Engineer: A phenylalanine on a helix stands out among the largely charged residues of this site. The target is a polysaccharide deacetylase from Pseudomonadota: MNPTPIDDSQSWQLLADELDCWRALDRTPTLWWRDDDAEQDSEALQRLCRLSREFAIPLSLAVIPAGADESLRPLFQFTPRLQALQHGYSHQNHAPASKRKCELGDDRPLSDIMEQLSRGRVRLTQLLGQAFVPALVPPWNRLSEALVDQLQSQDFVGLSTLGPRQAEVASGLRLNHVHIDLINWREGRCFAGDAQVLGQLINHLRQRRLAEVDPQEATGLMSHHLAHDEGCWDFLERLFGFLDDQPVRWLTGAELFNPAG

The starting binder is a nanobody: QVKLQESGGGLVQPGGSLRLSCASSVPVSSINYVGWYRQAPGKQRELVAGINSGGTANYADSVKGRFTISRDDAKNTVFLQMNSLTTEDTAVYYCNALIRRRRGGGEYWGQGTQVTVSS

Structure prediction before any mutation:
Amino acid sequence: MNPTPIDDSQSWQLLADELDCWRALDRTPTLWWRDDDAEQDSEALQRLCRLSREFAIPLSLAVIPAGADESLRPLFQFTPRLQALQHGYSHQNHAPASKRKCELGDDRPLSDIMEQLSRGRVRLTQLLGQAFVPALVPPWNRLSEALVDQLQSQDFVGLSTLGPRQAEVASGLRLNHVHIDLINWREGRCFAGDAQVLGQLINHLRQRRLAEVDPQEATGLMSHHLAHDEGCWDFLERLFGFLDDQPVRWLTGAELFNPAG
Amino acid sequence: QVKLQESGGGLVQPGGSLRLSCASSVPVSSINYVGWYRQAPGKQRELVAGINSGGTANYADSVKGRFTISRDDAKNTVFLQMNSLTTEDTAVYYCNALIRRRRGGGEYWGQGTQVTVSS
Repeated sequence: MNPTPIDDSQSWQLLADELDCWRALDRTPTLWWRDDDAEQDSEALQRLCRLSREFAIPLSLAVIPAGADESLRPLFQFTPRLQALQHGYSHQNHAPASKRKCELGDDRPLSDIMEQLSRGRVRLTQLLGQAFVPALVPPWNRLSEALVDQLQSQDFVGLSTLGPRQAEVASGLRLNHVHIDLINWREGRCFAGDAQVLGQLINHLRQRRLAEVDPQEATGLMSHHLAHDEGCWDFLERLFGFLDDQPVRWLTGAELFNPAG
Repeated sequence: QVKLQESGGGLVQPGGSLRLSCASSVPVSSINYVGWYRQAPGKQRELVAGINSGGTANYADSVKGRFTISRDDAKNTVFLQMNSLTTEDTAVYYCNALIRRRRGGGEYWGQGTQVTVSS
């Protein structure tokens, strides 16, 4: 009989311990769930929405406007607190091969980017109405600084990329990022493992509690329904089931980016 | 172990009605969401009606006004009443139950029941 490794079970206990620290301070951690790359309905997207319904957890779906169509509407009809954010325009790489991939960088005229983003915002507004929150989620989580300065003039209210935010608002945009990635993109594009994913969650929660980063930034879970293996799906179910017994609060896209509503 | 059993399918003329039943091995009151899906040959499975634990029902546009989902806690069953059926309603209909579970998900499917709308 081989000894059982003490890695995954210990990681879940460490999460419970961190949440106990928040409870001891009479503080409730805020969380949110962002999923990227939606265009049209699919079995994976239906499964994602079933998870949202199963656990009553709001889902912010970053939708690629150029590929979006009416097949998305039933998902929003059937899934309470499902909201759409804008995922660039077409998720097309415009960076040269020598640079990291980017749709919204300084590799083409700013005016062309702004026209596409405005077209995308109009399209998602027409398609999804009140379920659409005009916060930008750049493909590959990259955009130029020049574009950030112009997004408010294009009627965007928010921006979401990666890692702890440096300010609540920048250039008139509310910032709410994601901090947890389920997928090991470098090695096999598969589930990254309980210890790694829980470590990301624990680290941001701890940093907020200790005021090493903005304590008010909700800790964001990033998923990619089209890239999930069964490990990713199983982990989401286990995480959501675990957190259902914990005093945490899941936020909608509207609560994060448009709280005056 | 949660088991779902659909019944009530069959052959019906256009304009006719059928009532599908989804019997549950656990109390229906403990189920967080029940959905009726259908899958026509060559098409993706689609959600056509759903009902949450609070009794709020939602419908796909293609069936709204014709289909009614309901829960009967005493019979431990969820029903789908289908009226004014057309040939486009021909499909296998599946019951899906979502039950929150500690440290894991609880999604359950029935085996399906065939509905055929034909002259």

How do they meet?

Analyst: Target Phe78 lies against binder Leu47, Asn58 and Ala60, while the CDR3 loop reaches target Arg50, Arg53, Glu54 and Asp244, among others. Numbering is sequential along each chain, with no antibody scheme. Every structure and binding verdict here comes from computation rather than experiment.

Engineer: The first candidate changes that Asn58, in CDR2, resting on target Phe78. If p.Asn58Gly were made, would binding suffer?

Analyst: No, predicted binding improves greatly, and this becomes the reference. Gly58 only grazes target Gln77 and Phe78, but binder Asn32 and Tyr33 gain hydrogen bonds to the target backbone at Glu54 and Phe78, respectively. Binder Tyr37, Arg45 and Arg100 lose hydrogen bonds. Removing the side chain probably lets the nanobody settle differently.

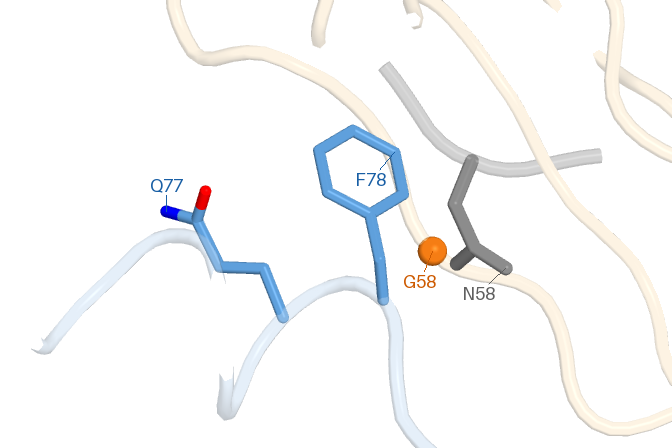
The p.Asn58Gly site, with the old side chain gray, the new residue orange, and target Gln77 and Phe78 blue. Only one of the repeated predictions is pictured each time, with dashes for its possible hydrogen bonds; the description keeps to bonds found in a majority of the models.

Engineer: Binder Asn52 in CDR2 meets target Pro80. Arg101 in CDR3 lies against target Glu54 and Phe55 and pairs with Glu237. Does p.Asn52Phe with p.Arg101His render the binder less effective?

Analyst: Yes, far less effective in the prediction, with no reliable placement on the target. Crowding at the proline or loss of the salt bridge could be responsible, but the mutations cannot be separated.

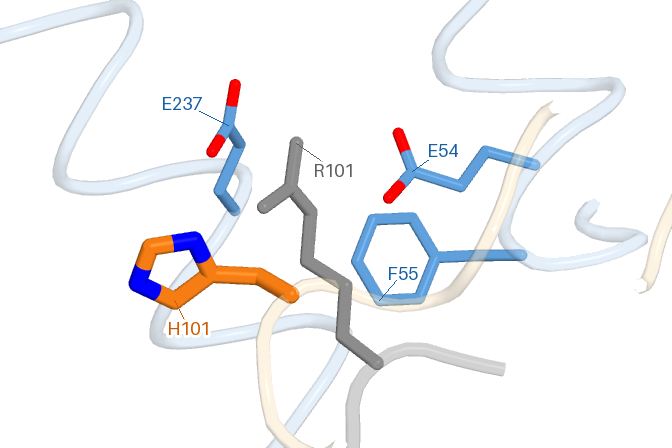
The p.Arg101His site with target Glu54, Phe55 and Glu237.

Engineer: Binder Gly50 in CDR2 just brushes target Phe78. In what direction, if any, would p.Gly50Tyr move binding?

Analyst: Downward, as modelled. Tyr50 rests against target Phe78 and Pro80, binder Asn32 reaches target Ala56, and the backbone of binder Tyr59 bonds to target Gln77. These gains do not explain the decline, though the ring may be awkward to accommodate.

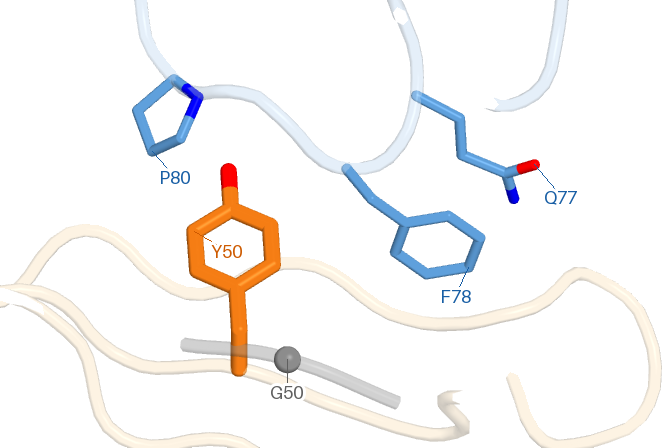
The p.Gly50Tyr site with target Gln77, Phe78 and Pro80.

Engineer: Take that glycine again, along with CDR3 Arg100, which skims target Asp244. Good or bad for binding: p.Gly50Asn with p.Arg100His?

Analyst: Very bad, by prediction, and no dependable bound arrangement emerges. That fits a need for a small residue at binder position 50, although the histidine may contribute.

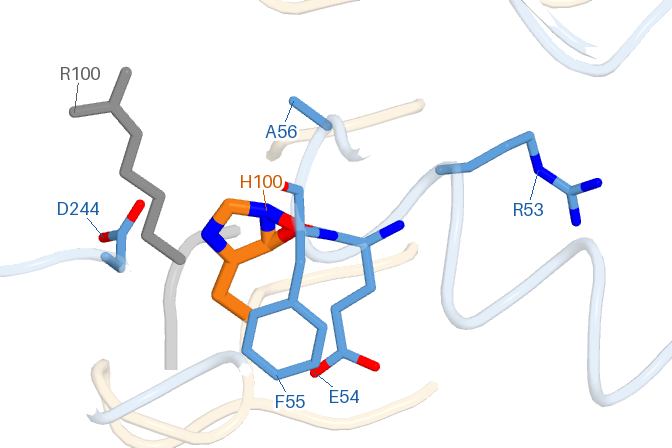
The p.Arg100His site with target Arg53, Glu54, Phe55 and Asp244.

Engineer: Tyr33 in CDR1 contacts target Arg53, Phe78 and Pro80 and bonds to the Phe78 backbone. Binder Gly58 grazes target Gln77 and Phe78. Characterise the effect of p.Tyr33Leu with p.Gly58Asp.

Analyst: Strongly unfavourable: expected binding suffers, and the nanobody finds no convincing position. Leucine lacks tyrosine's hydroxyl, and aspartate puts a side chain back where removing one helps. Either could matter.

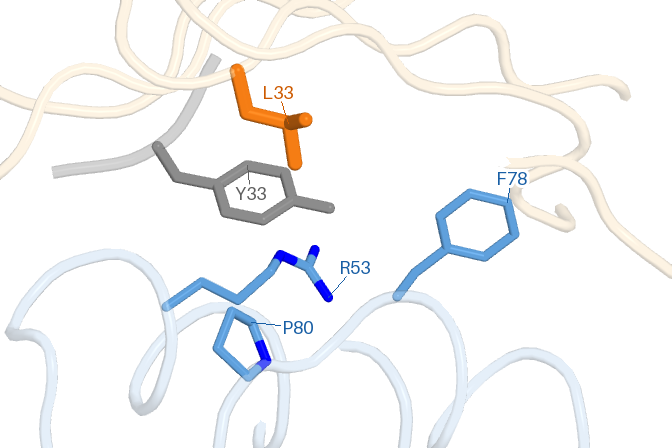
The p.Tyr33Leu site with target Arg53, Phe78 and Pro80.

Engineer: Binder Arg100 has only that faint contact with target Asp244. Claim: the p.Arg100Lys candidate binds better than the reference. Agree or disagree?

Analyst: Disagree; it is predicted to be about equal, so arginine stays. Lysine lies against target Phe55 and forms a salt bridge with Asp244. The attraction may only repay the cost of taking both charges partly out of water.

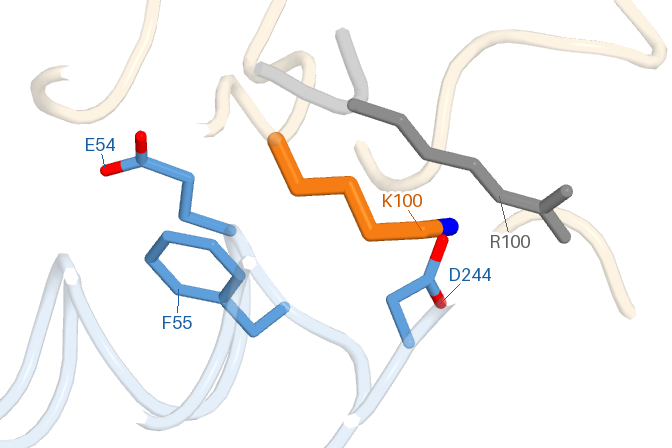
The p.Arg100Lys site with target Glu54, Phe55 and Asp244.

Engineer: Binder Asn52 sits against target Pro80. If p.Asn52Asp were made, would binding suffer?

Analyst: No, computed binding improves, and Asp52 joins Gly58 in the reference. Aspartate has nearly the same shape and still meets target Pro80, so the contacts leave the gain unexplained.

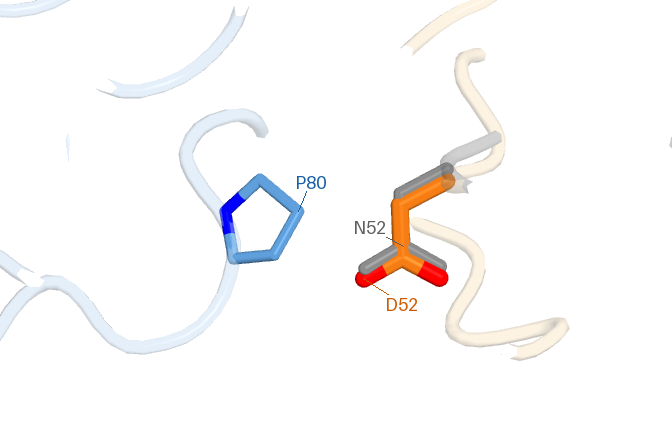
The p.Asn52Asp site with target Pro80.

Engineer: Asn32 in CDR1 touches target Glu54 and Ala56 and bonds to the Glu54 backbone. Gly106 in CDR3 bonds to that glutamate through its own backbone. Does p.Asn32Leu with p.Gly106Leu make the binder less effective?

Analyst: Yes, much less effective as modelled, with no trustworthy complex. Leucine cannot reproduce asparagine's side-chain hydrogen bonding, and it restricts backbone shapes that glycine allows. Either mutation might disrupt the hold on target Glu54.

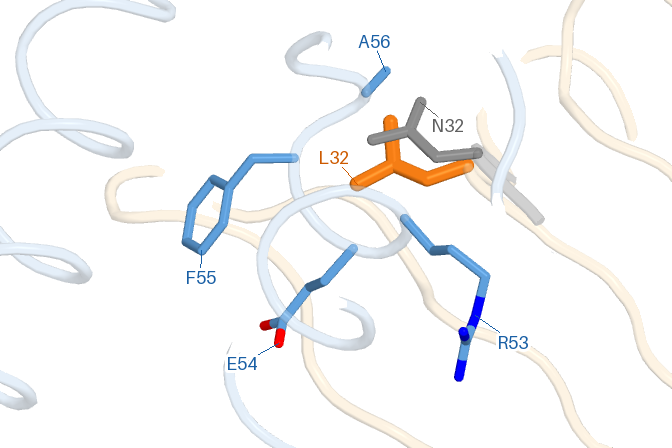
The p.Asn32Leu variant laid onto the earlier design's pose, with target Arg53, Glu54, Phe55 and Ala56.

Engineer: Thr56 in CDR2 has no consistent target contact. Which way, if any, would p.Thr56Ile move binding?

Analyst: Predicted binding stays put, and so does the reference. Isoleucine reaches target Pro80, while binder Arg101 replaces Arg100 against target Phe55. The added nonpolar contact may be too peripheral to matter.

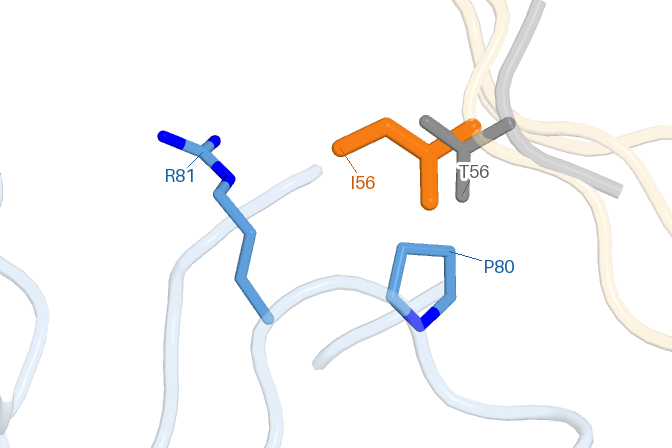
The p.Thr56Ile site with target Pro80 and Arg81.

Engineer: Gly105 in CDR3 lightly touches target Glu54. Is p.Gly105Glu good or bad for binding?

Analyst: Bad, according to the prediction. The new glutamate finds no lasting partner. It may be repelled by target Glu54, or the loop may need glycine's flexibility.

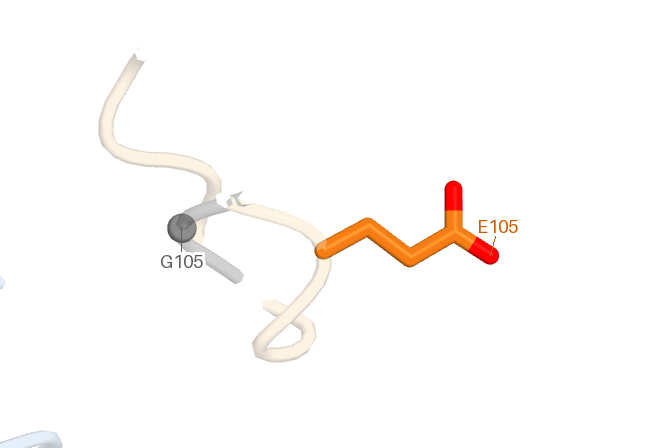
The p.Gly105Glu site, with the old binder laid onto the new pose and no target residue near enough to draw.

Engineer: In CDR3, Ile99 grazes target Glu54, and Arg103 has no stable partner on the target. Characterise p.Ile99Gly with p.Arg103Gly.

Analyst: Strongly favourable: modelled binding improves, and both glycines enter the reference. Gly99 and Gly103 merely brush target Glu54 and Asp244, respectively. However, the backbone of binder Arg102 now bonds to target Asp244, while binder Arg100 leaves target Phe55 and Asp244, giving up a salt bridge. A less bulky, more flexible loop may fit better, though neither mutation can take the credit alone.

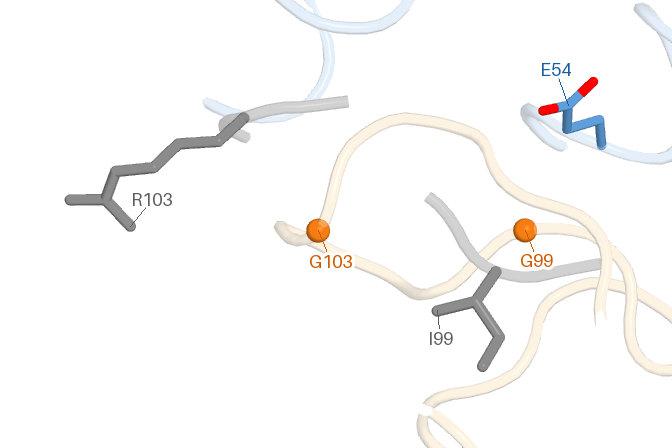
The p.Ile99Gly and p.Arg103Gly sites with target Glu54, the old binder laid onto the new pose.

Engineer: Binder Tyr33 now rests on target Arg53 and Pro80, still bonding to the Phe78 backbone. Claim: p.Tyr33Leu alone beats the reference. Agree or disagree?

Analyst: Disagree; it is predicted to bind far worse. Leucine keeps only the contact with target Arg53. This isolates the mutation and suggests that tyrosine's hydrogen bond, its reach to the proline, or both are important.

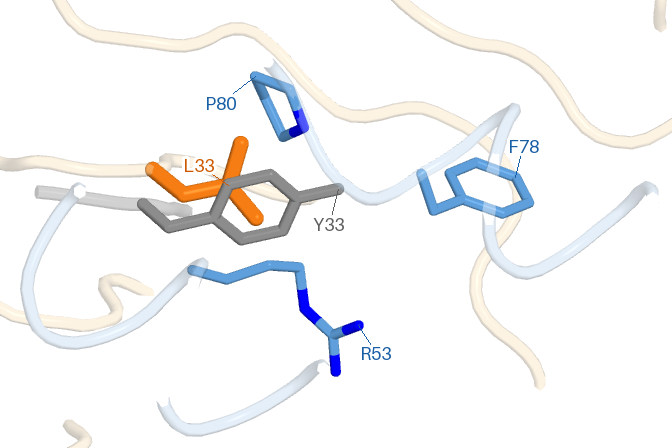
The p.Tyr33Leu site with target Arg53, Phe78 and Pro80.

Engineer: In CDR3, Arg101 now skims target Asp244, and Glu107 forms a salt bridge with target Arg50. With p.Arg101Lys and p.Glu107Tyr, would binding suffer?

Analyst: Yes, it is expected to suffer. Lys101 keeps the faint contact, but Tyr107 has no steady hold on the target. The lost charge pair is the likelier cause, though the two mutations are not separated.

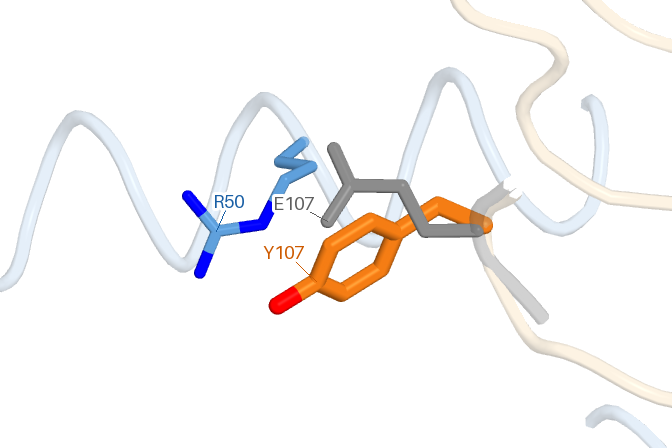
The p.Glu107Tyr site with target Arg50.

Engineer: Binder Asp52 still lies against target Pro80. Does the reversion p.Asp52Asn render the binder less effective?

Analyst: No, it is about equally effective by prediction, and Asp52 stays. Asparagine keeps the proline contact, while binder Ala60 loses touch with target Phe78. Aspartate's earlier advantage apparently depends on the rest of the binder.

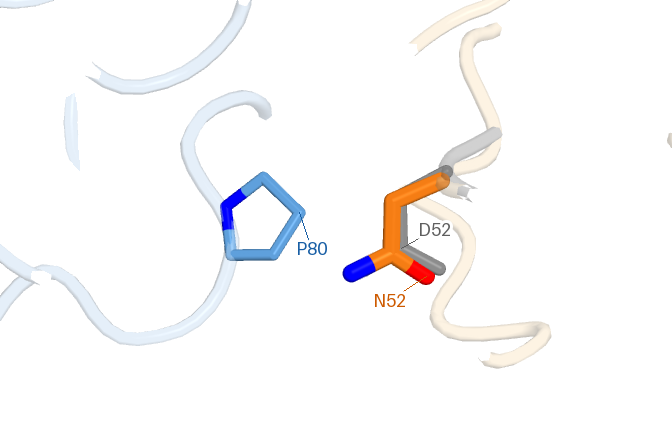
The p.Asp52Asn site with target Pro80.

Engineer: Tyr59 in CDR2 makes glancing contact with target Gln77 and Phe78. In what direction would p.Tyr59Ile move binding, if at all?

Analyst: In neither; computed binding is about the same, and the reference stands. Isoleucine brushes the same residues, suggesting that this ring contributes little to the interface.

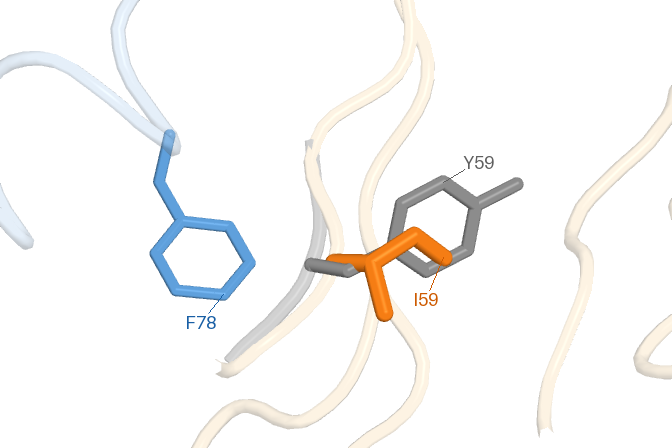
The p.Tyr59Ile site with target Phe78.

Engineer: Binder Tyr33 spans target Arg53, Pro80 and the Phe78 backbone, while binder Arg102 offers its backbone to target Asp244. Good or bad: p.Tyr33Gln with p.Arg102Tyr?

Analyst: Very bad for predicted binding. Gln33 hydrogen bonds to target Arg53 and the Phe78 backbone but misses Pro80. Tyr102 keeps its backbone bond and adds packing against target Asp244 and Asp245. Both glutamine and leucine at binder position 33 lose the proline contact, which points to the ring's packing, although Tyr102 may share the blame.

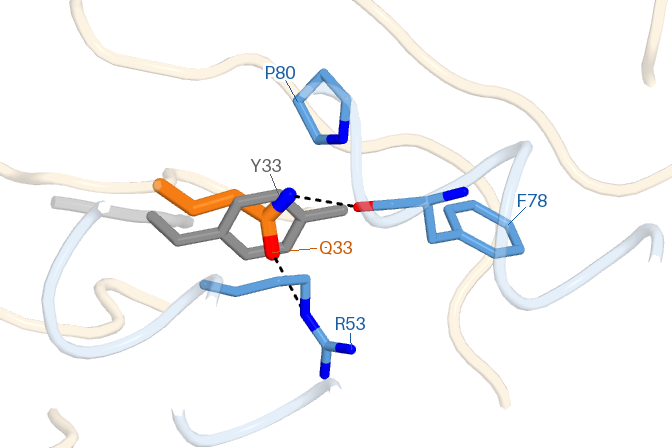
The p.Tyr33Gln site with target Arg53, Phe78 and Pro80.

Engineer: Binder Gly99 scarcely meets target Glu54. Characterise the effect of p.Gly99Arg.

Analyst: Unfavourable: modelled binding suffers. Arg99 finds no consistent target partner. Binder Arg100 regains its salt bridge with target Asp244, and binder Arg102 loses its backbone bond there. A large side chain seems to push the loop back toward its earlier arrangement.

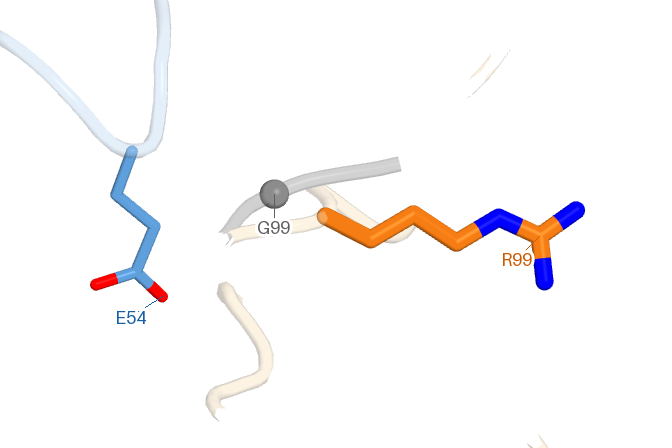
The p.Gly99Arg site with target Glu54.

Engineer: Which design comes out best overall?

Analyst: The one carrying p.Asn52Asp, p.Asn58Gly, p.Ile99Gly and p.Arg103Gly: QVKLQESGGGLVQPGGSLRLSCASSVPVSSINYVGWYRQAPGKQRELVAGIDSGGTAGYADSVKGRFTISRDDAKNTVFLQMNSLTTEDTAVYYCNALGRRRGGGGEYWGQGTQVTVSS

It is predicted to bind far better than the start, with a confidently modelled interface.

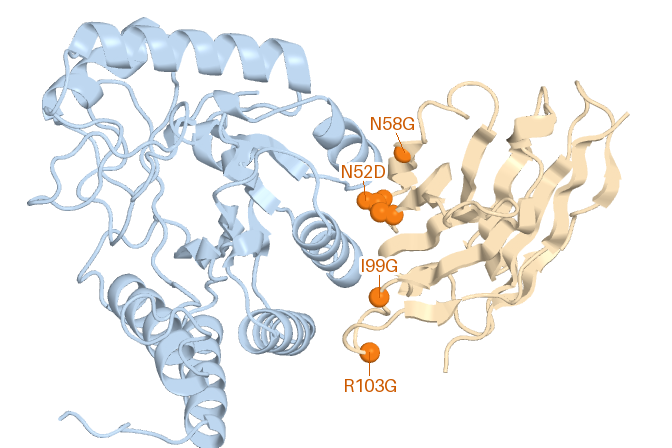
The whole final complex, with the target pale blue, the binder pale orange, and side chains that differ from the start as orange spheres.

Engineer: What does this target want from a binder?

Analyst: The predictions most clearly favour tyrosine at binder position 33, combining packing against target Arg53 and Pro80 with a hydrogen bond to the Phe78 backbone. They also favour polar Asn32 and flexible Gly106 at target Glu54, and acidic Glu107 opposite target Arg50, though that evidence comes from paired mutations. A small aspartate or asparagine at binder position 52 suits target Pro80.

Other modelled contacts go untested: binder Leu47 and Ala60 cover target Phe78, binder Asp61 bonds to target Gln77, and binder Leu98 lies across target Arg50, Arg53 and Glu54.

Around these contacts, the predictions favour glycine at binder positions 50, 58, 99 and 105, and possibly 103, with the Arg102 backbone meeting target Asp244. They argue against replacing Tyr33, adding bulk at 50 or 99, or placing glutamate at 105. Extra contacts alone do not reliably help, and a salt bridge from binder position 100 brings no evident predicted gain.